# Shaping a nanobody against a DNA alkylation repair enzyme

The target, a Listeriaceae DNA alkylation repair enzyme or one domain of it: MKDIQALFRANRSLEEAGPMEAYMKNQFTFLGIKAGKRKKLLAEFIKENGAPTDLLDYVIVLFKEEEREFQHVAIDLLSRYGKEQPREAIQVYEKLIVTKSWWDTVDGLAGTIISNHFKLYPDLIPTYNEAWINGENIWLARTAILFQLKYKEQTDTELLFSNCEKWLGSKEFFIQKAIGWALRQYAKVDSDAVHVFVNTHPLAPLSRREALKHIGDT

The starting nanobody: EVQLVESGGGLVQPGGSLRLSCAASRFIFGIVDMYWVRQAPGKGLEWVSEINWLTDTTKYPDSVKGRFTISRDNAKNTLYLQMNSLRPEDTAVYYCAADVGTLAGFPGGPRIYRGQGTLVTVSS

This is the structural model for those sequences.
């Protein structure tokens, strides 16, 4: 584990770190390694050292690191090797969603890692979706709203709409935006269903505007 | 389901030391906050120590601060309590506890899981 931290810290850029930190509202320290270079360095590390043994322990350690790129590296690793992980890996994924939470880590966890895991183990969905959508953590709720973003025709529409309905009253920007985003994506599959939903439910203006962005208000 | 098994209790004289262990299984130990609590005869539960999974920050009440040390070994799924300068009022059943929070991975179970405990008796 120390080898990847040393590799990344040797490539830090103070010039790049400041703008990256500002973009995240100064919530996190950055090394200054943008996504393209991050993925290149990770690929070089794997080529030299092989895939990490015990991936879940590896990503847990990366989430403990101060610099934000290490949380992004953890998500890159889960994206690459997550399909090999057991059913119980969902416990780690759930914990990471609520750890150092911001849109940059949560959306990767939701749209790729949770999305793929639920395709491998669809019987987990009722338990985890119910807990997440009925709980109080907005990042778990956002994940429940967003995990079907790439499911296209395989989207469980009743579940998607039910999840959105549960949170329509939220004043949280990240929830209103997630609802709008999820509905906008589903409108590519069934625009009429989205029109019906937005015209029969009290969406926040942000959610409504985002949901109808490509199919029009009229 | 969560399993926690404490060991290392026993009889010790005042001023002595003991090291308690807690073997954890059937959950991912490295993402869970861990605690020691104790129950003296005829008394309620008392929090004794805590270790945060993310920061490894430890906390203690004034009654044990400086004498007790909590630690964890994630590779061995084991929690420890080093107890030094023991006093008769430390006599209690000591429990290891795991705070799984509101994680859906433990649906229908309690938020906090506790082992069966190990008895520590401090007596002349």
């Amino acid at each position: 584990m120390k080898d990847i931290q040393a590799l990344f810290r040797a490539n830090r850029s103070l010039e790049e770190a400041g703008p990256m930190e500002a973009y995240m509202k100064n919530q996190f320290t950055f090394l200054g390694i943008k996504a393209g270079k991050r993925k290149k360095l990770l690929a070089e590390f794997i080529k030299e050292n092989g895939a990490p043994t015990d991936l879940l322990d590896y990503v847990i350690v990366l989430f403990k690191e101060e610099e934000r790129e290490f949380q992004h590296v953890a998500i890159d690793l889960l994206s690459r090797y997550g399909k090999e992980q057991p059913r119980e890996a969902i416990q780690v994924y759930e914990k990471l969603i609520v750890t150092k939470s911001w849109w940059d880590t949560v959306d990767g966890l939701a749209g790729t890692i949770i999305s793929n895991h639920f395709k491998l183990y669809p019987d987990l969905i009722p338990t985890y979706n119910e807990a997440w959508i009925n709980g109080e953590n907005i990042w778990l709720a956002r994940t429940a709203i967003l995990f079907q973003l790439k499911y296209k025709e395989q989207t469980d529409t009743e579940l998607l709409f039910s999840n959105c309905e549960k949170w329509l009253g939220s004043k949280e920007f990240f929830i209103q935006k997630a609802i709008g985003w999820a509905l906008r994506q589903y409108a590519k599959v069934d625009s009429d269903a989205v029109h019906v939903f937005v015209n029969t439910h009290p969406l926040a203006p942000l959610s409504r505007r985002e949901a109808l962005k490509h199919i029009g208000d009229t | 389901e969560v399993q926690l098994v404490e060991s290392g209790g026993g009889l010790v004289q005042p001023g002595g030391s003991l090291r308690l262990s807690c073997a954890a299984s059937r959950f991912i130990f490295g993402i869970v906050d861990m605690y020691w609590v104790r129950q003296a005869p005829g008394k309620g539960l008392e929090w004794v120590s805590e270790i945060n999974w993310l920061t490894d920050t430890t906390k203690y009440p004034d009654s044990v601060k400086g004498r007790f040390t909590i630690s964890r070994d994630n590779a061995k799924n084991t929690l420890y309590l080093q107890m030094n300068s023991l006093r008769p009022e430390d006599t209690a059943v000591y429990y290891c506890a795991a705070d799984v929070g509101t994680l859906a991975g433990f649906p229908g179970g309690p938020r906090i899981y506790r082992g069966q405990g190990t008895l520590v008796t401090v007596s002349s």

The site was mostly helical. The nanobody's first binding loop, CDR1, lay against target Ile60, Gln91, Val92 and Lys95. CDR2 met target Lys64, Lys95 and Thr99, while CDR3 reached target Glu94, Lys95, Thr127 and Tyr128.

All structures and binding outcomes here were computed, not measured. Numbering is sequential along each chain, with no antibody scheme. Each step modified the working design, the best so far, and only improvements were kept.

## Step 1

Isoleucine went in place of Phe27, which had grazed target Gln91. The variant did essentially nothing to predicted binding and was set aside. Ile27 held no steady contact, suggesting that the ring had contributed little.

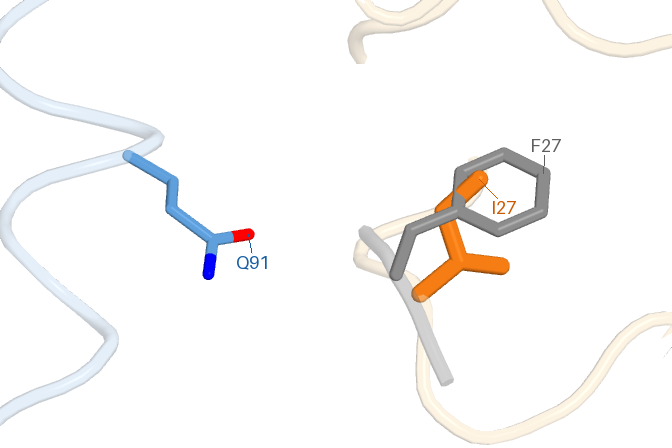
Isoleucine (new, orange) in place of Phe27 (old, gray), with target Gln91 (blue). Only one of the repeated predictions is pictured each time, with dashes for its possible hydrogen bonds; the text follows the consensus of the predictions, so the two can differ.

## Step 2

This step put glutamine in place of Gly30, isoleucine in place of Thr57 and arginine in place of Pro107. Gly30 had brushed target Ile60, Thr57 had no steady partner, and Pro107 had rested on target Thr127.

The predicted outcome was a gain, and all three were kept. Gln30 hydrogen-bonded to target Asp57 and lay against Ile60, Arg107 met target Ala131, and Ile57 stayed unengaged. Binder Thr102 gained a hydrogen bond to target Lys95 as binder Ile31 lost one. Glutamine's reach and polar tip plausibly helped, though no replacement was isolated.

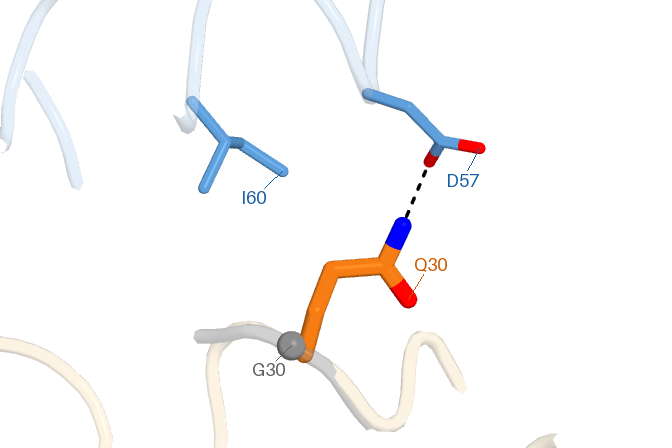
Glutamine in place of Gly30, with target Asp57 and Ile60.

## Step 3

Serine went in place of Asn52, isoleucine in place of Leu103 and proline in place of Arg107. Asn52 had no steady partner, Leu103 had skimmed target Gln91, Glu94 and Lys95, and Arg107 had touched target Ala131.

Adding these was expected to weaken binding. Ile103 took over target Ala131, and Pro107 met target Thr127 and Tyr128. These contacts did not explain the loss.

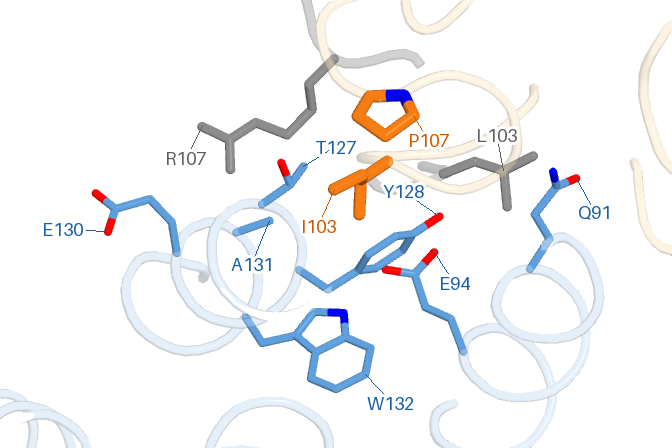
Isoleucine in place of Leu103 and proline in place of Arg107, with target Thr127, Tyr128 and Ala131.

## Step 4

Glycine went in place of Leu54, which had leaned on target Lys64 and Thr99. I read the prediction as a loss for binding. Gly54 only grazed target Lys64, so leucine's nonpolar bulk had probably supplied useful packing against the lysine's carbon chain and the threonine.

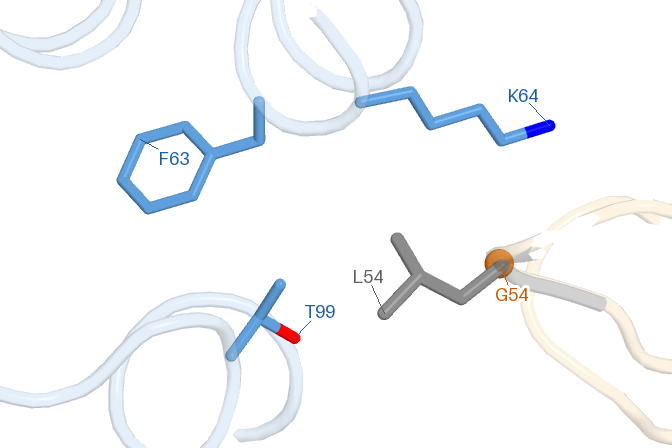
Glycine in place of Leu54, with target Phe63, Lys64 and Thr99.

## Step 5

Proline went in place of Trp53 and tyrosine in place of Arg107. Trp53 had covered target Lys64, Lys95 and Thr99, with a backbone hydrogen bond to Lys64; binder Arg107 had touched target Ala131.

The variant sharply reduced predicted binding. The nanobody shifted, Pro53 retained only target Lys95, and Tyr107 hydrogen-bonded to target Gln91. Losing the broad ring was a likely cost, although proline may also have distorted the loop.

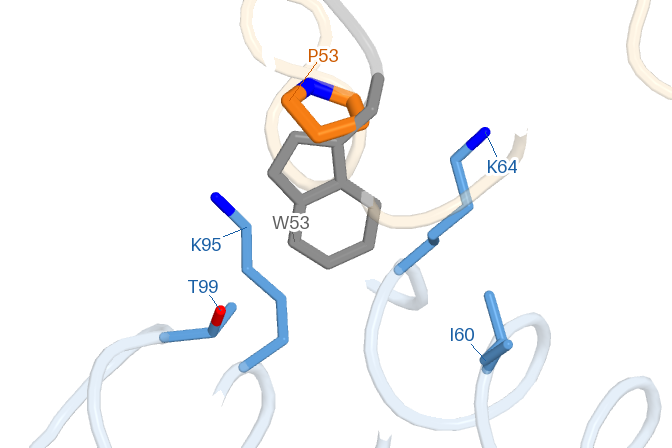
Proline in place of Trp53, with target Lys64, Lys95 and Thr99.

## Step 6

Tryptophan went in place of binder Asp99, which had no steady target contact. Against the working design, the computed outcome was a gain, and it was kept.

Trp99 had no steady partner either. However, binder Thr102 switched its hydrogen bonding from target Lys95 to Glu94, and binder Ile31 regained its backbone bond while Trp53 and Ala104 lost theirs. The benefit was presumably indirect, perhaps through the shape of CDR3.

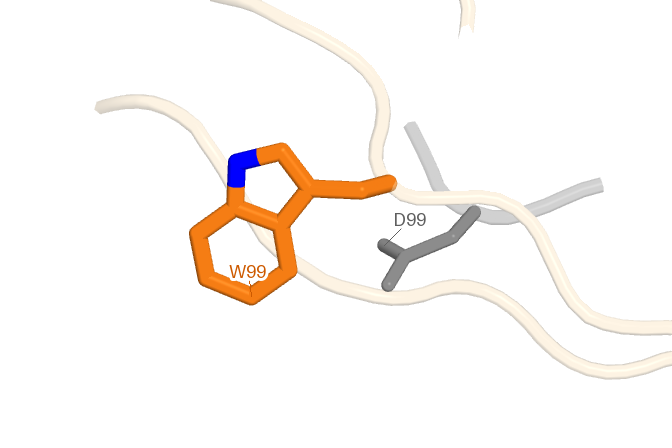
Tryptophan in place of binder Asp99, with no target residue near enough to draw.

## Step 7

This step put isoleucine in place of Leu54 and arginine in place of Thr102. Leu54 had touched target Lys64 and Thr99. Binder Thr102 had hydrogen-bonded to target Glu94 and Tyr128 and nestled against Tyr128 and Ala131.

Adding the pair was predicted to make binding much weaker. Ile54 kept leucine's partners, but Arg102 merely brushed target Glu94. Long arginine probably could not fit where compact threonine had.

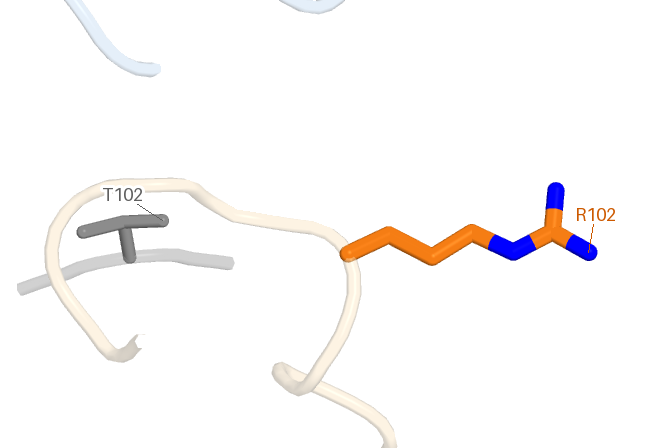
Arginine in place of Thr102, with the old binder overlaid on the new pose.

## Step 8

Serine went in place of Asn52, which had no steady partner, and valine in place of Phe106, which had grazed target Thr127.

As I saw it, this was a predicted gain, and both joined the working design. Neither position changed its contacts, but binder Trp53 recovered its backbone bond to target Lys64. Subtle loop adjustment was a possible cause, attributable to neither replacement alone.

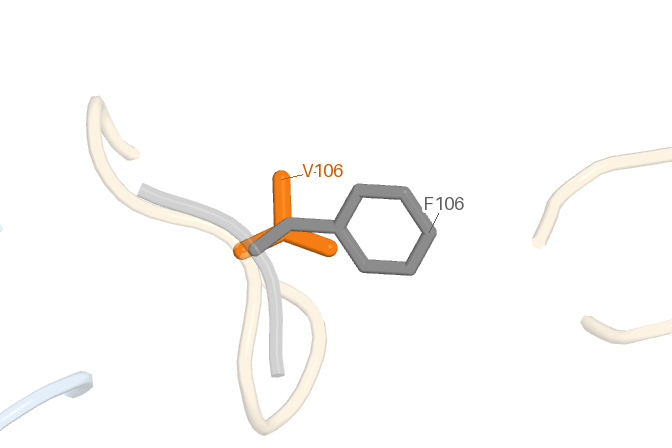
Valine in place of Phe106, with no target residue near enough to draw.

## Step 9

Tryptophan went in place of Ile31, histidine in place of Gly105 and lysine in place of Arg107. Ile31 had sat among target Ile60, Gln91, Val92 and Lys95. Gly105 had skimmed target Thr127, and Arg107 by now had a salt bridge to target Glu130.

The variant greatly reduced modelled binding. Trp31 reached target Leu56 but lost packing against Gln91 and Lys95, while binder His105 and Lys107 held no steady contacts. Crowding in CDR1 and the missing salt bridge may both have mattered.

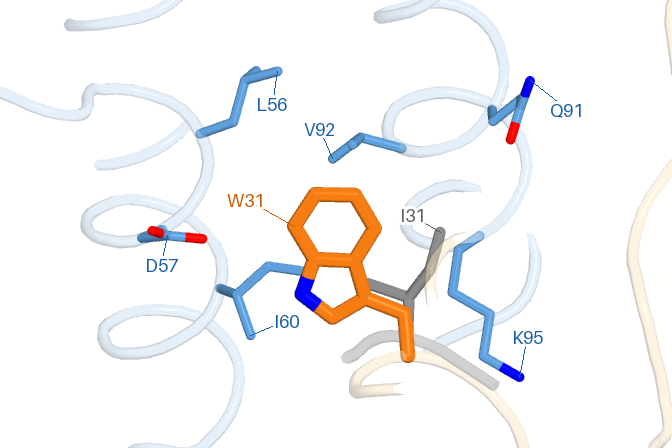
Tryptophan in place of Ile31, with target Leu56, Ile60, Val92 and Lys95.

## Step 10

Threonine went in place of Ile28, valine in place of Thr102 and tyrosine in place of Arg107. Ile28 had rested on target Gln91 and Val92, Thr102 had bonded to target Glu94 and Tyr128, and Arg107 had paired with target Glu130.

The predicted outcome was a large loss. In a shifted pose, Thr28 made only glancing contacts, Val102 touched target Glu94 without hydrogen bonds, and Tyr107 had no steady partner. Several anchors apparently weakened together.

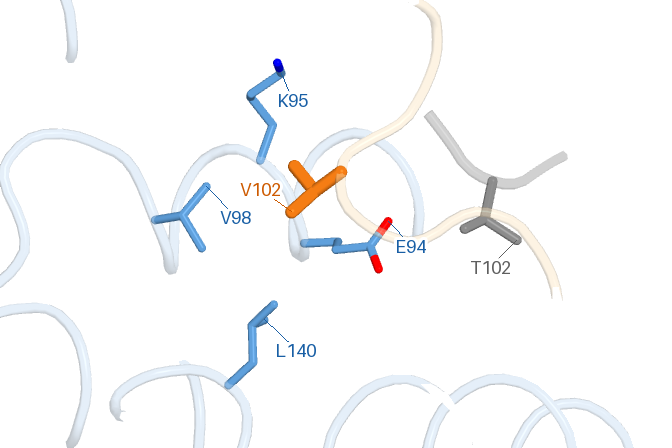
Valine in place of Thr102, old binder overlaid, with target Glu94 and Lys95.

## Step 11

This step put glutamate in place of Gly101 and arginine in place of Gly105. The glycines had brushed target Glu94 and Thr127, respectively.

Adding these charges was expected to make binding far weaker. Glu101 found no steady partner. Arg105 formed a salt bridge with target Glu94, but binder Thr102 and Ile28 each lost a backbone bond. The loop may have needed glycine's smallness or flexibility.

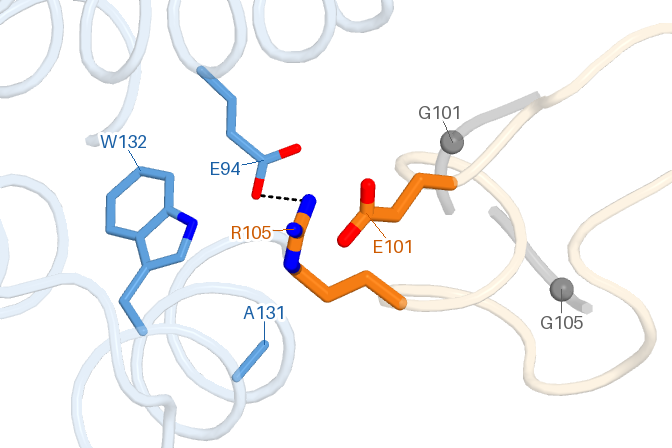
Glutamate in place of Gly101 and arginine in place of Gly105, old binder overlaid, with target Glu94 and Ala131.

## Step 12

Arginine went in place of Ile28, threonine in place of Trp53 and methionine in place of Ala104. Ile28 had met target Gln91 and Val92, and Trp53 had covered target Lys64, Lys95 and Thr99. Ala104 had grazed target Arg87, Leu124, Thr127 and Tyr128.

I read the prediction as a heavy loss. Arg28 formed a salt bridge with target Asp57, Thr53 retained only target Lys95, and Met104 made faint contacts. The new charge pairing apparently could not offset the lost packing.

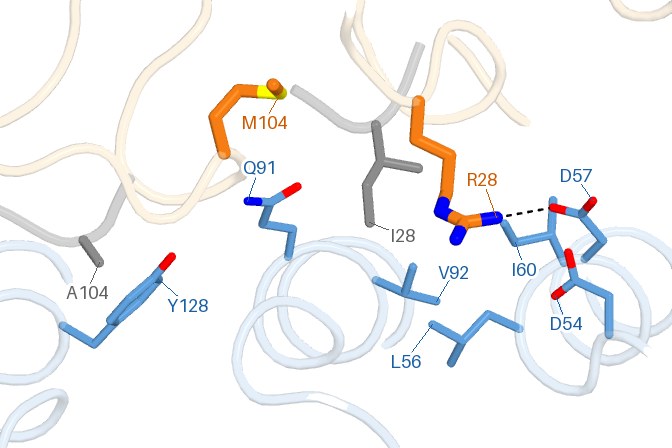
Arginine in place of Ile28 and methionine in place of Ala104, with target Asp57, Gln91 and Tyr128.

## Step 13

Threonine went in place of Phe27, leucine in place of Ile28 and serine in place of Trp53. Phe27 had skimmed target Gln91, Ile28 had rested on target Gln91 and Val92, and Trp53 had spanned target Lys64, Lys95 and Thr99.

The variant cut predicted binding steeply. Thr27 had no steady partner, Leu28 kept only packing against target Gln91, and Ser53 scarcely reached the lysines. Removing the ring was again a plausible cause, though not isolated.

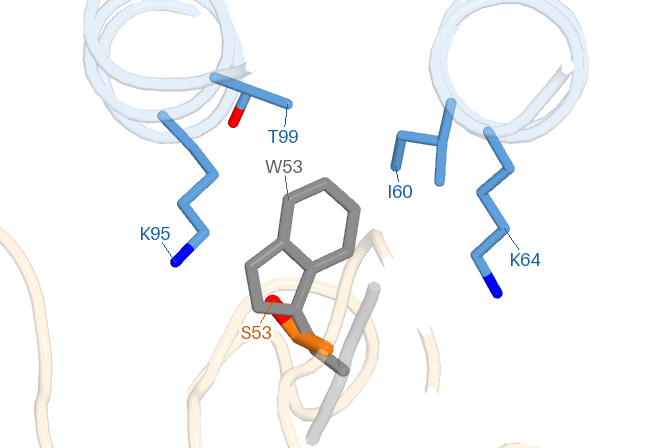
Serine in place of Trp53, with target Lys64, Lys95 and Thr99.

## Step 14

Leucine went in place of Ala104, which had lightly touched the patch around target Tyr128, and valine in place of Pro110, which had grazed target Glu94.

Against the working design, the computed outcome was a large loss. Leu104 engaged target Glu94 and Lys95, but the nanobody moved, and its Ile28 and Thr102 each lost a backbone bond. Extra bulk or lost proline rigidity may have rearranged CDR3.

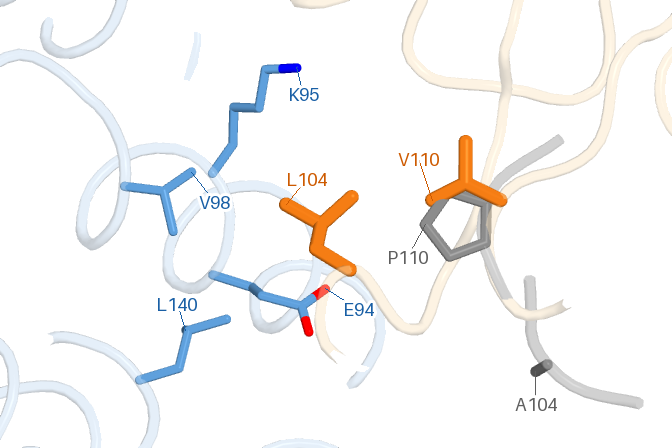
Leucine in place of Ala104 and valine in place of Pro110, old binder overlaid, with target Glu94 and Lys95.

## Step 15

This step put valine in place of Thr102, which had bonded to target Glu94 and Tyr128, and lysine in place of Arg107, the partner of target Glu130.

Adding both was predicted to weaken binding greatly. The pose changed, Val102 lay against target Glu94 without hydrogen bonds, and Lys107 made no steady contact. Valine lacks threonine's hydroxyl and lysine is shorter than arginine, so similar shape or charge was probably insufficient.

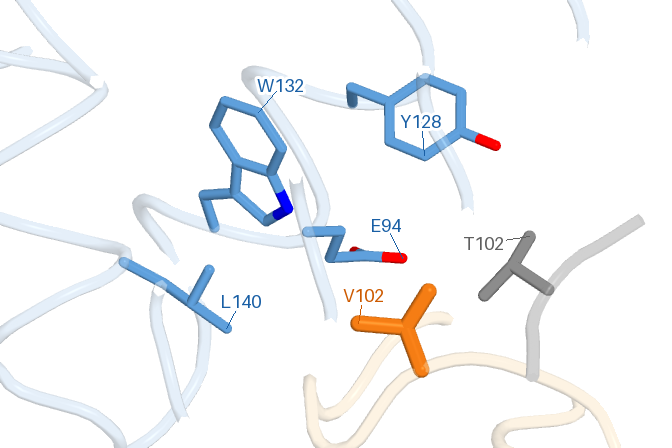
Valine in place of Thr102, old binder overlaid, with target Glu94 and Tyr128.

## Step 16

Leucine went in place of Gln30, aspartate in place of Trp99 and proline in place of Leu103. Gln30 had bonded to target Asp57, Trp99 had no steady partner, and Leu103 had leaned on target Gln91.

To my eye, this was a severe predicted loss. Leu30 touched target Asp57 without a hydrogen bond, and Pro103 met target Glu94 and Leu140 in a shifted pose. Binder Thr102 lost both backbone bonds, suggesting a disturbed CDR3.

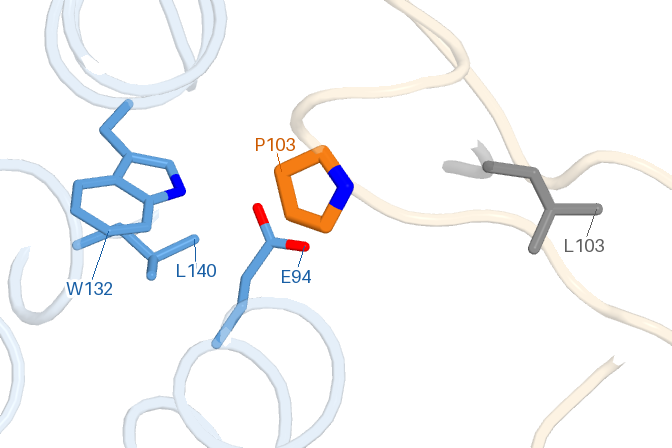
Proline in place of Leu103, old binder overlaid, with target Glu94 and Leu140.

## Step 17

Arginine went in place of Ile28, proline in place of Gly105 and aspartate in place of Pro110. Ile28 had sat on target Gln91 and Val92; the others had brushed target Thr127 and Glu94, respectively.

The variant strongly reduced predicted binding. Arg28 paired with target Asp57, Pro105 still grazed target Thr127, and Asp110 had no steady partner. The nanobody shifted and its Thr102 left target Tyr128, perhaps because proline constrained the loop.

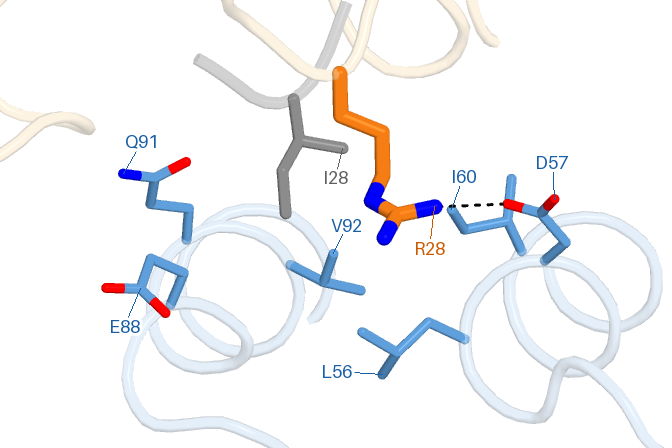
Arginine in place of Ile28, with target Leu56, Asp57 and Val92.

## What the predictions favored

The best design, from step 8: EVQLVESGGGLVQPGGSLRLSCAASRFIFQIVDMYWVRQAPGKGLEWVSEISWLTDITKYPDSVKGRFTISRDNAKNTLYLQMNSLRPEDTAVYYCAAWVGTLAGVRGGPRIYRGQGTLVTVSS

It carried the replacements Gln30, Ser52, Ile57, Trp99, Val106 and Arg107, and was predicted to bind far better than the start.

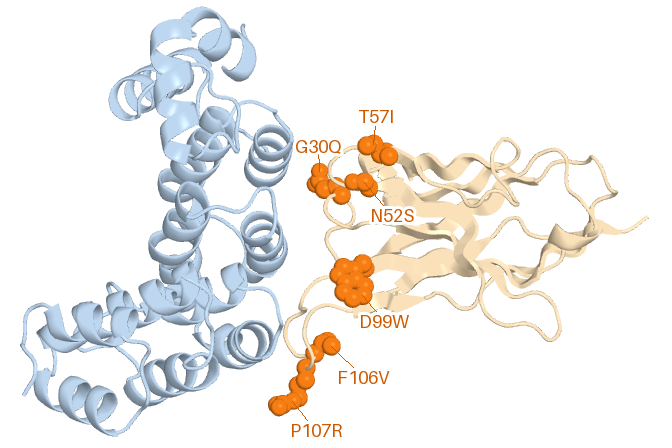
The final complex, target pale blue and binder pale orange, with changed side chains as orange spheres.

In CDR1, the predictions favored isoleucines at 28 and 31 against target Gln91 and Val92, with binder Gln30 hydrogen-bonding to target Asp57. In CDR2, they favored aromatic Trp53 and aliphatic Leu54 over target Lys64 and Thr99. In CDR3, they favored small, hydroxyl-bearing Thr102 at target Glu94 and Tyr128, Leu103 against target Gln91, and Arg107 paired with target Glu130, with binder Trp99 apparently helping indirectly.

They disfavored shrinking binder positions 53 or 54, enlarging 31 or 104, and replacing Ile28, Thr102 or the glycines at 101 and 105, although only the warning at 54 came from a lone replacement. New salt bridges did not rescue variants that gave up established packing and backbone hydrogen bonds.